Mutations in a minibinder against the ferric uptake regulation protein

The target was the ferric uptake regulation protein from Pseudomonadota: MPTPDVSPAAHLIAARGGRVTRARIAVLEILQDSPRSLNHDDVAARLAADGMPHDRVTLYRTLDWLVEQGLAHRIIGPDRARRFKAGGETRSQHAHFHCDRCGHVLCLESIRPEEQFALPAGYQPERAELVFHGTCADCGRQRGTKA

The starting minibinder was: GVYRERIEAPLPGGYRLVRILEFPVESEEDRRRAEKLGRSLKLSIEDIADDAKKMSVEEFKKLIKKLIEEYKEDGDYGNVALLTATLEVAQ

Modelled complex:
């Protein structure tokens, strides 16, 4: 009887001391495999498409837990949608680029928001988020090839 | 001292949650834990409110009641308190 493979997502969850549940694995894998950040409806739809529908309560608690453990993080764009992306803030905070054409999110690991900007004297930042919005290289190449 | 986290979240039906969470802190470790908890609670309810923008008030109340029950089973009384306040505002 072959030993089932333990997914990388299961290893990450266990490393945080968390119970390895199907919901946690499925949601983390959906976020890791997505080329773009996802809102709650996006995640729910992908879970359903994968034959693993979950109710909203399970989804909220799972996403909240993943963010708390640094396995996912929130991307809060201009007041329109709150989204999630795999990867945490377990390293220094860094910037993200969000393609408005395809939804692709690139982590700009060399750009740390708290180190890029001077604040007025007496202000002590505890957290910073920086998100660029625009056109990713793939979408830009489509434009560039059609002169 | 005291760590405070202010929460403002629009709710279905034109209601608005406004709360200040206060955590007494006596050490730097207490402060870090309070900050983590307060920020987590704020972001969690803001996510729920954002997702619920298209829900009817009755759908939202049912969701919140179920979340309260599940967080009670987990012993997560911070979320229980915040969601209970959210439910009271939506009534």
């Amino acid at each position: 009887m072959p030993t089932p493979d333990v997914s990388p997502a299961a290893h990450l969850i266990a490393a945080r001391g968390g119970r390895v549940t199907r919901a946690r694995i499925a949601v983390l894998e959906i976020l890791q495999d997505s080329p773009r950040s996802l809102n709650h409806d996006d995640v729910a739809a992908r879970l359903a498409a994968d034959g693993m529908p979950h109710d909203r309560v399970t989804l909220y608690r799972t996403l909240d837990w993943l963010v708390e453990q640094g396995l996912a993080h929130r991307i809060i764009g201009p007041d329109r949608a709150r989204r999630f992306k795999a990867g945490g803030e377990t390293r220094s905070q860094h910037a993200h680029f969000h393609c408005d054409r395809c939804g692709h999110v690139l982590c700009l690991e060399s750009i740390r928001p708290e180190e890029q900007f001077a604040l007025p004297a007496g202000y002590q930042p505890e957290r910073a988020e920086l998100v660029f919005h625009g056109t990713c290289a793939d979408c830009g190449r489509q434009r560039g090839t059609k002169a | 001292g005291v760590y405070r986290e202010r929460i403002e979240a629009p709710l279905p039906g034109g209601y608005r949650l406004v709360r200040i969470l206060e955590f007494p802190v006596e050490s730097e470790e207490d402060r870090r834990r309070a900050e983590k908890l307060g920020r987590s609670l704020k972001l969690s309810i803001e996510d729920i409110a954002d997702d619920a923008k298209k829900m009817s008030v009755e759908e939202f109340k049912k969701l919140i009641k179920k979340l309260i029950e599940e967080y009670k089973e987990d012993g997560d009384y911070g979320n229980v308190a915040l969601l209970t306040a959210t439910l009271e505002v939506a009534q």

All structures and changes in binding described here were predicted by a computational model, and none was measured.

In step 1, the triple mutation K36G/E46Y/E70D was predicted to be harmful. In the starting design, binder Glu46 formed a salt bridge with target Arg82, Glu70 lay against target Val57 and paired with Arg61, and Lys36 only grazed target Glu68. The variant could not be placed reliably on the target. The shorter Asp70 may have reached Arg61 less well, but the three effects could not be separated. The starting design remained the template, meaning the best design so far and the basis for the next step.

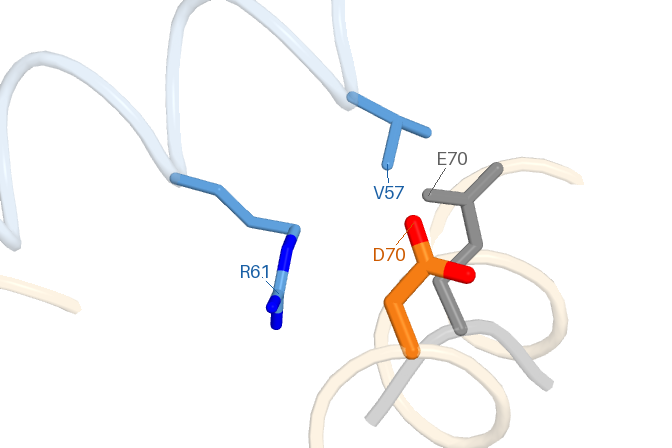
E70D beside target Val57 and Arg61, with the old side chain in gray, the new one in orange and target residues in blue. Throughout, dashed lines are the polar contacts of just the one model drawn; only those that persist from model to model count as bonds in the text.

Step 2 introduced I48Y, which was predicted to be harmful. Ile48, on the binder's first helix, had rested against the ring of target Tyr60, and the tyrosine variant gave no dependable binding arrangement. The space next to that ring may suit a compact aliphatic side chain better than a bulky aromatic one.

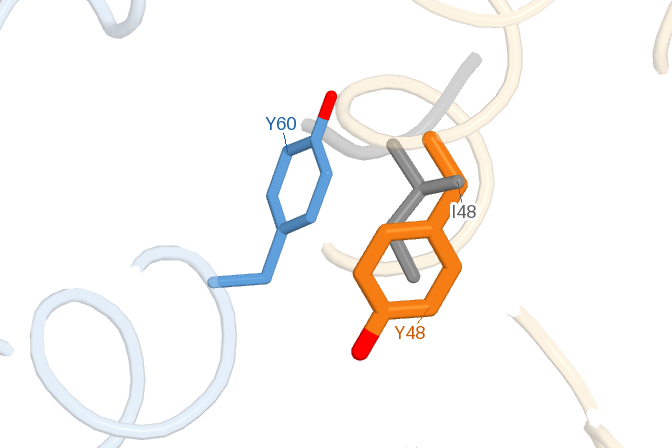
I48Y next to target Tyr60.

In step 3, the combination I48Y/L67Y/E70Y was predicted to be harmful. The original binder residues had together covered target Val57, Tyr60 and Arg61, and the variant's position on the target was uncertain. Three tyrosines may have crowded this patch, and Tyr70 had no charge to offer Arg61. Since I48Y was unfavorable alone, the share of the other two mutations was unknown.

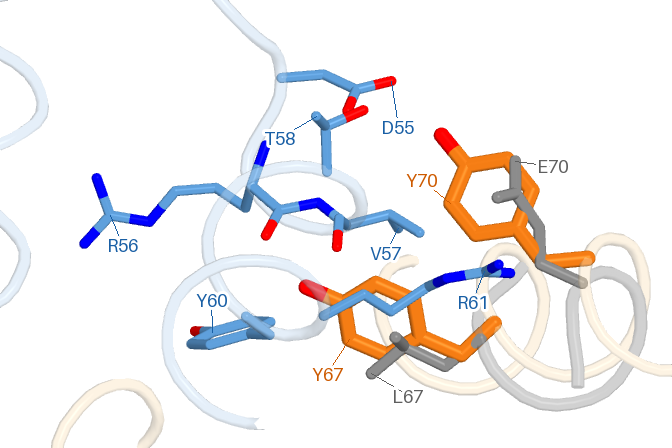
E70Y and L67Y, overlaid on the template's pose, with target Asp55, Arg56, Val57, Thr58, Tyr60 and Arg61.

For L67Q, in step 4, the predicted effect was harmful. Leu67, on the binder's second helix, had made nonpolar contact with target Val57 and Tyr60, and no well-defined complex emerged with glutamine. The two side chains are of similar size, so the likely cost was that of placing a polar amide against a hydrophobic surface.

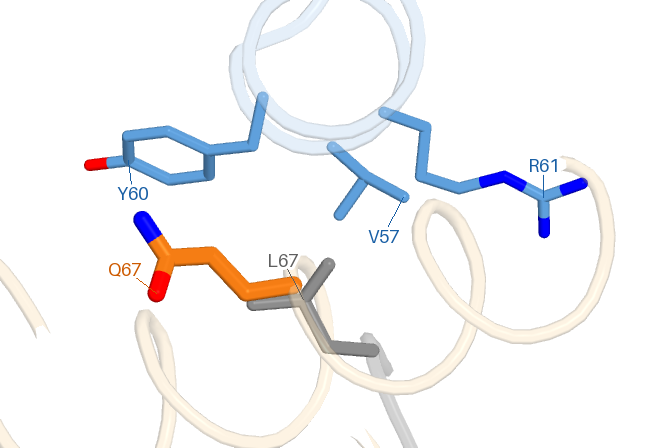
L67Q, overlaid on the template's pose, with target Val57, Tyr60 and Arg61.

Step 5 introduced L43N on the first helix and was predicted to be helpful. Binder Asn43 kept the leucine's contact with target Arg74 and added a hydrogen bond to target Arg82, suggesting that a small, neutral, polar group suited the site between these arginines. Elsewhere, binder Glu35 moved away from the like charge of target Glu126, binder Arg39 stopped packing against target Arg127, and binder Lys54 lost its salt bridge to target Asp41. This variant became the template.

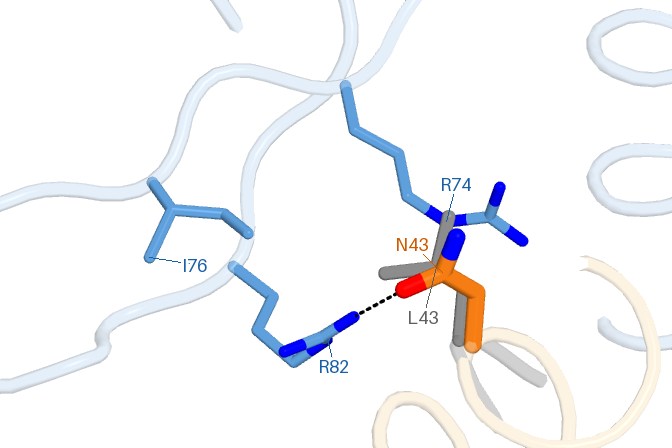
L43N among target Arg74, Ile76 and Arg82.

In step 6, E46L was predicted to be very helpful. Binder position 46, one helical turn from Asn43, exchanged a salt bridge with target Arg82 for packing against the same residue. Arginine has a hydrocarbon stem as well as a charged tip, and covering part of it with leucine may have been worth more than an ion pair competing with water. The gain came even though binder Glu35 again approached target Glu126. Leu46 joined Asn43 in the template.

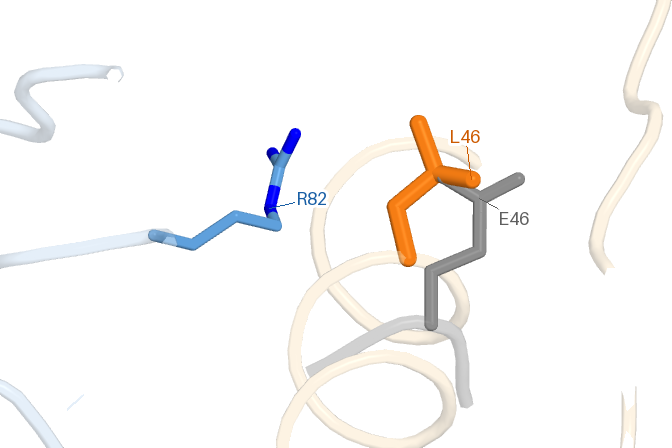
E46L beside target Arg82.

D50G, the mutation in step 7, was predicted to be very harmful. Binder Asp50 had leaned on target Arg82 and hydrogen-bonded to its backbone, and the glycine variant had no reliable placement. Glycine offers no side chain for either contact, and its flexibility may also have loosened the first helix.

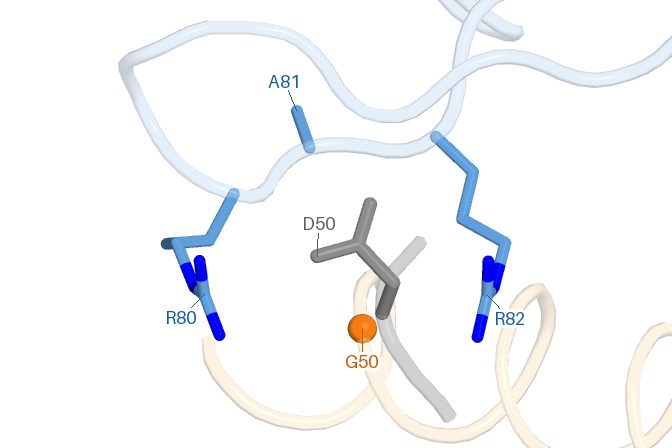
D50G with target Arg80, Ala81 and Arg82.

Step 8 tested N43E, with a strongly harmful predicted effect. Binder Glu43 still lay against target Arg74, and a salt bridge to target Arg82 replaced the hydrogen bond. The binder also shifted, taking its Glu35 and Arg39 away from the like charges of target Glu126 and Arg127. These changes looked favorable and did not explain the result, although fitting the longer side chain may have forced a poorer overall orientation. Asn43 was retained.

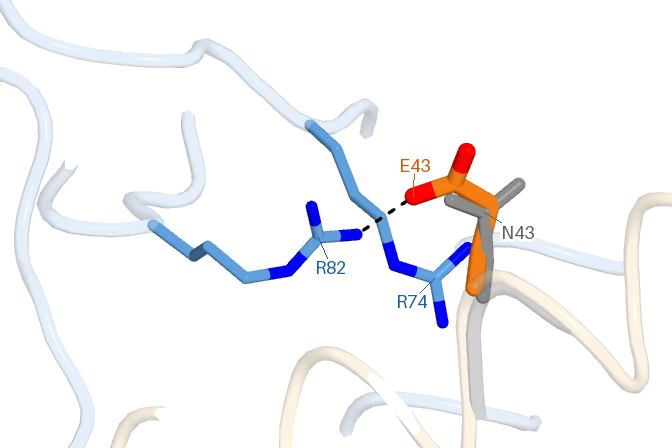
N43E with target Arg74 and Arg82.

In step 9, I48V/L63Y/E70Q was predicted to be very harmful. In the template, binder Ile48 and Leu63 both touched target Tyr60, Leu63 also reached target Arg56 and Val57, and binder Glu70 paired with target Arg61. The variant's binding arrangement was unresolved. Reduced packing from valine, crowding by tyrosine and loss of the glutamate's charge were all plausible causes, but none was isolated.

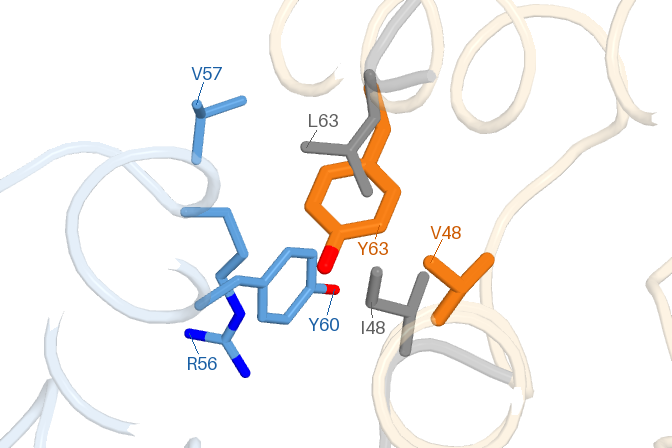
L63Y and I48V, overlaid on the template's pose, with target Arg56, Val57 and Tyr60.

Step 10 combined S44D/I48M/K66L and was predicted to be strongly harmful. Binder Ser44 had sat just within reach of target Asp64 and Arg74, Ile48 had met target Tyr60, and Lys66 had paired with target Asp55 while lying against Val57. No trustworthy complex was obtained. The combination put an acid near Asp64, made position 48 more flexible and removed the charged partner of Asp55, any of which could have contributed.

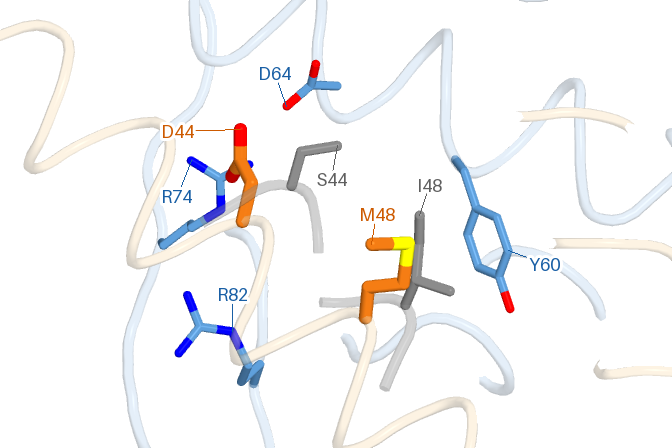
S44D and I48M, overlaid on the template's pose, with target Tyr60, Asp64, Arg74 and Arg82.

For D50L/K66E/E70F, in step 11, the predicted effect was very harmful. Packing persisted at all three binder positions, but their polar interactions did not. Leu50 lacked the hydrogen bond to the backbone of target Arg82, Glu66 faced target Asp55 with a like charge, and Phe70 touched target Val57 and Arg61 without a salt bridge. Taken together, these changes suggested that packing alone could not replace this set of polar pairings.

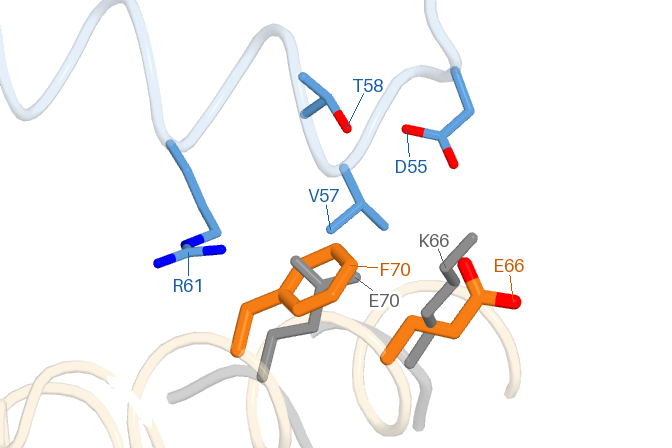
E70F and K66E with target Asp55, Val57, Thr58 and Arg61.

In step 12, R39K/D47T/D51G was predicted to be highly harmful. Binder Asp47 had formed salt bridges with target Arg74 and Arg82 and rested on Phe84. Binder Asp51 had paired with target Arg56, hydrogen-bonded to Tyr60 and touched His40. The variant could not be positioned with confidence. Loss of these two well-connected acids seemed a likelier cause than the conservative change at position 39, near target Arg127, though none was tested alone.

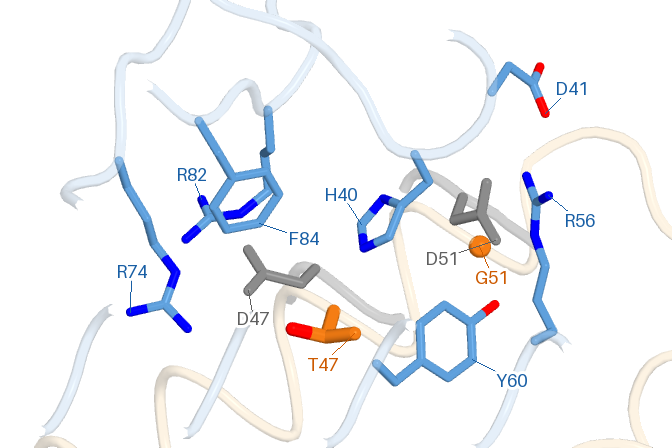
D51G and D47T, overlaid on the template's pose, with target His40, Asp41, Arg56, Tyr60, Arg74, Arg82 and Phe84.

Step 13 introduced R39E/L46E/D50L, which was predicted to be very harmful. Reversing the charge at binder position 39 might have eased repulsion from target Arg127, but no reliable complex was available to show it. The other mutations altered two binder residues that lay against target Arg82, undoing the favorable change of step 6 and removing the hydrogen-bonding group of Asp50. The return to Glu46 probably accounted for part of the loss.

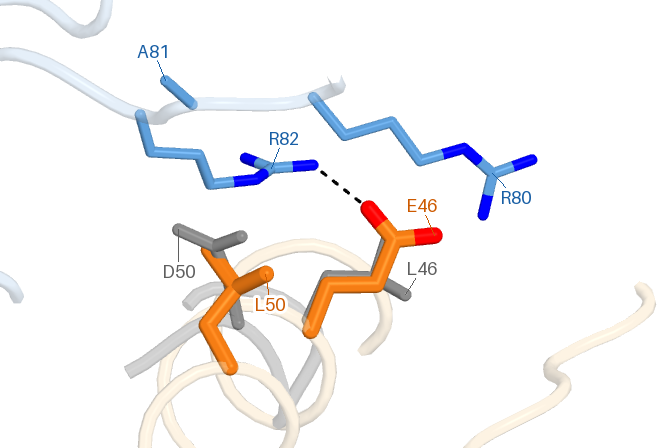
D50L and L46E with target Arg80, Ala81 and Arg82.

Y15L, in step 14, was predicted to be harmless, leaving the design about level with the template. Position 15 lay on the binder's second strand, where neither tyrosine nor leucine made lasting contact with the target. Binder Glu35 drifted away from target Glu126 without evident benefit. The mutation was not carried forward.

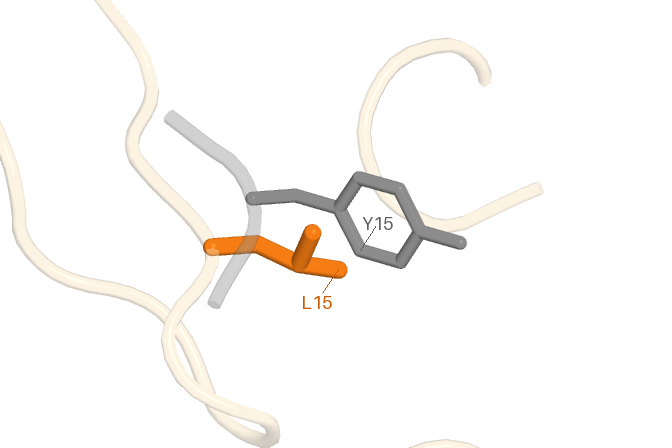
Y15L, with no target residue near enough to be drawn.

In step 15, E35S was predicted to be strongly harmful. Glu35, on the binder's first helix, had been close to the like charge of target Glu126, whereas serine made no consistent contact. The binder shifted, its Ser40 lost a hydrogen bond to target Glu68, and its Leu63 came away from target Val57 and Tyr60. These distant losses may have outweighed any relief of repulsion, but the local contacts did not explain the shift.

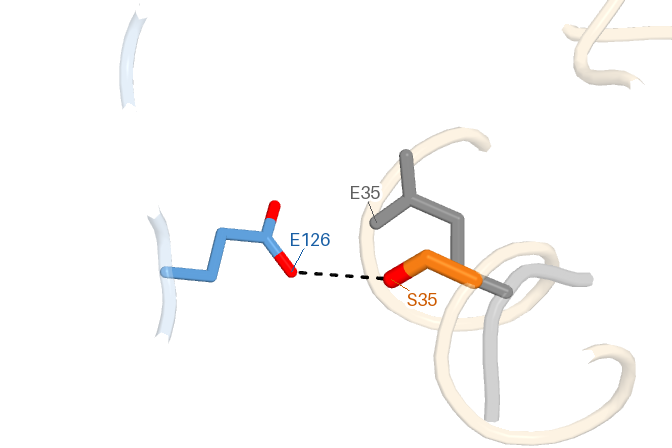
E35S with target Glu126.

Step 16 tested L63K, and its predicted effect was very harmful. Leu63, on the binder's second helix, had nestled against target Arg56, Val57 and Tyr60, and the lysine variant found no well-defined position. Lysine would bring a positive charge into a largely nonpolar contact beside Arg56, which probably made it a poor substitute.

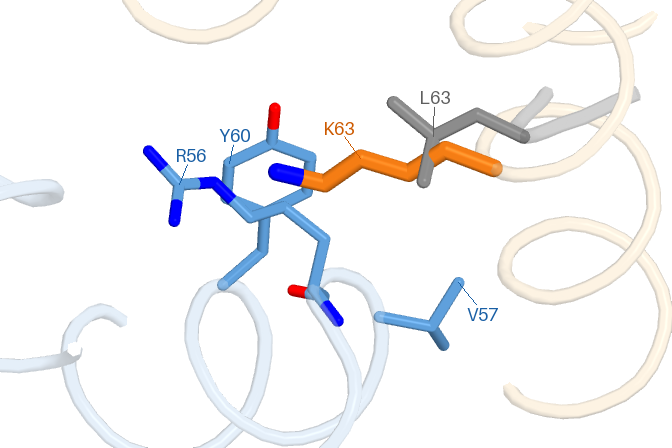
L63K, overlaid on the template's pose, with target Arg56, Val57 and Tyr60.

In step 17, R39H/D50Y/N79R was predicted to be helpful. Binder His39 made no lasting target contact, removing the like-charge approach to target Arg127. Binder Tyr50 gave up the backbone hydrogen bond to target Arg82 but still packed against that residue, and it added both packing and a hydrogen bond with target Arg80. On the binder's third helix, where Asn79 had lacked a steady partner, Arg79 formed a salt bridge with target Asp64, which also gained a hydrogen bond from binder Ser44. Each mutation had a plausible benefit, so none could be credited alone. All three entered the template.

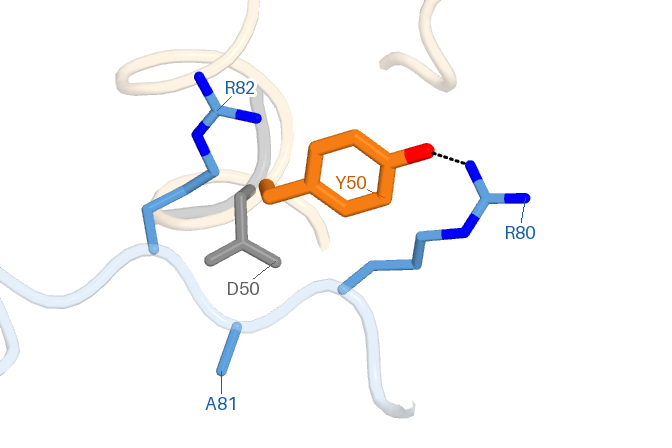
D50Y with target Arg80, Ala81 and Arg82.

D47E, in step 18, was predicted to be very harmful. Binder Glu47 kept the salt bridge to target Arg74, the contact with Phe84 and the proximity to Asp64, and it gained a hydrogen bond to target His40. However, it now touched target Arg82 without forming a salt bridge and no longer packed against Arg74, while binder Tyr50 lost its own contact with Arg82. With the charge unchanged, the extra methylene group appeared to upset the fit around the two arginines. Asp47 was retained.

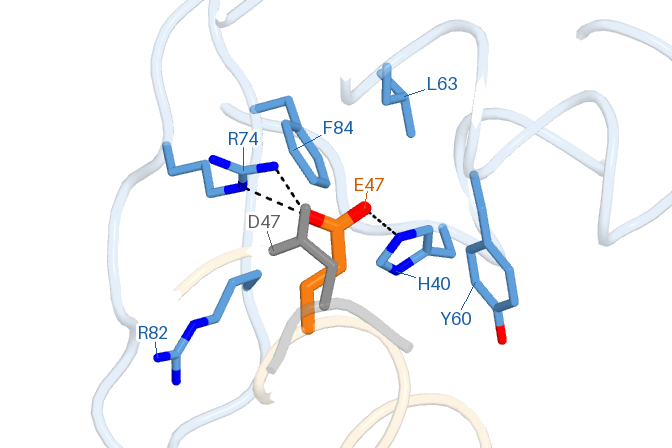
D47E with target His40, Tyr60, Leu63, Arg74, Arg82 and Phe84.

The best design overall was the template from step 17, which carried R39H/L43N/E46L/D50Y/N79R. It was predicted to bind far better than the starting design, and its interface was modelled with confidence.

Its sequence was: GVYRERIEAPLPGGYRLVRILEFPVESEEDRRRAEKLGHSLKNSILDIAYDAKKMSVEEFKKLIKKLIEEYKEDGDYGRVALLTATLEVAQ

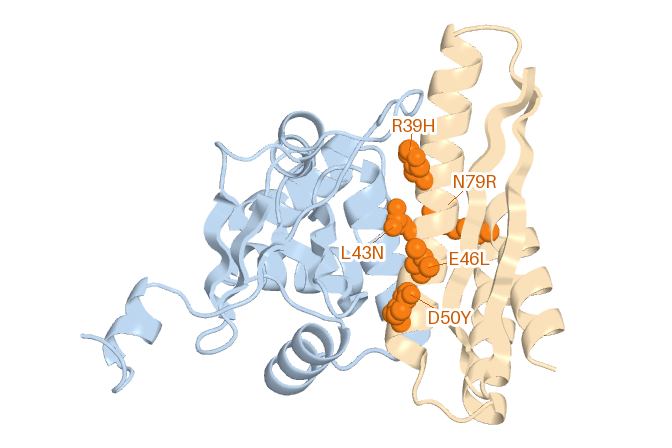
The final complex, with the target in pale blue, the binder in pale orange and the side chains that differ from the start as orange spheres.

Overall, the predictions favored a binder whose first helix met target Arg74, Arg80 and Arg82 with a mixture of charged, polar and nonpolar groups. Aspartate at binder position 47 paired with both Arg74 and Arg82, flanked by a neutral, hydrogen-bonding asparagine at 43 and a hydrophobic leucine at 46. Position 50 appeared to need a side chain able both to pack and to hydrogen-bond, as aspartate and tyrosine did. Binder Asp51 linked the same helix to target His40, Arg56 and Tyr60.

Around target Val57 and Tyr60, the predictions favored medium-sized aliphatic residues, namely binder Ile48, Leu63 and Leu67. In the best design, complementary charges bordered this patch: binder Lys66 with target Asp55, binder Glu70 and Asp74 with target Arg61, and binder Arg79 with target Asp64. Binder Ser40 and Ser44 added hydrogen bonds to target Glu68 and Asp64, and binder Tyr71 rested on target Arg61. Support for these border positions came only from modelled contacts and combined mutations.

The predictions disfavored tyrosine at binder position 48, glycine at 50, lysine at 63 and glutamine at 67, as well as combinations that stripped away several polar pairings. They also favored keeping Glu35 over serine, despite its like-charged neighbor. Charge matching alone was a poor guide at the arginine-rich patch, where glutamate fared much worse than asparagine at 43, leucine at 46 and aspartate at 47.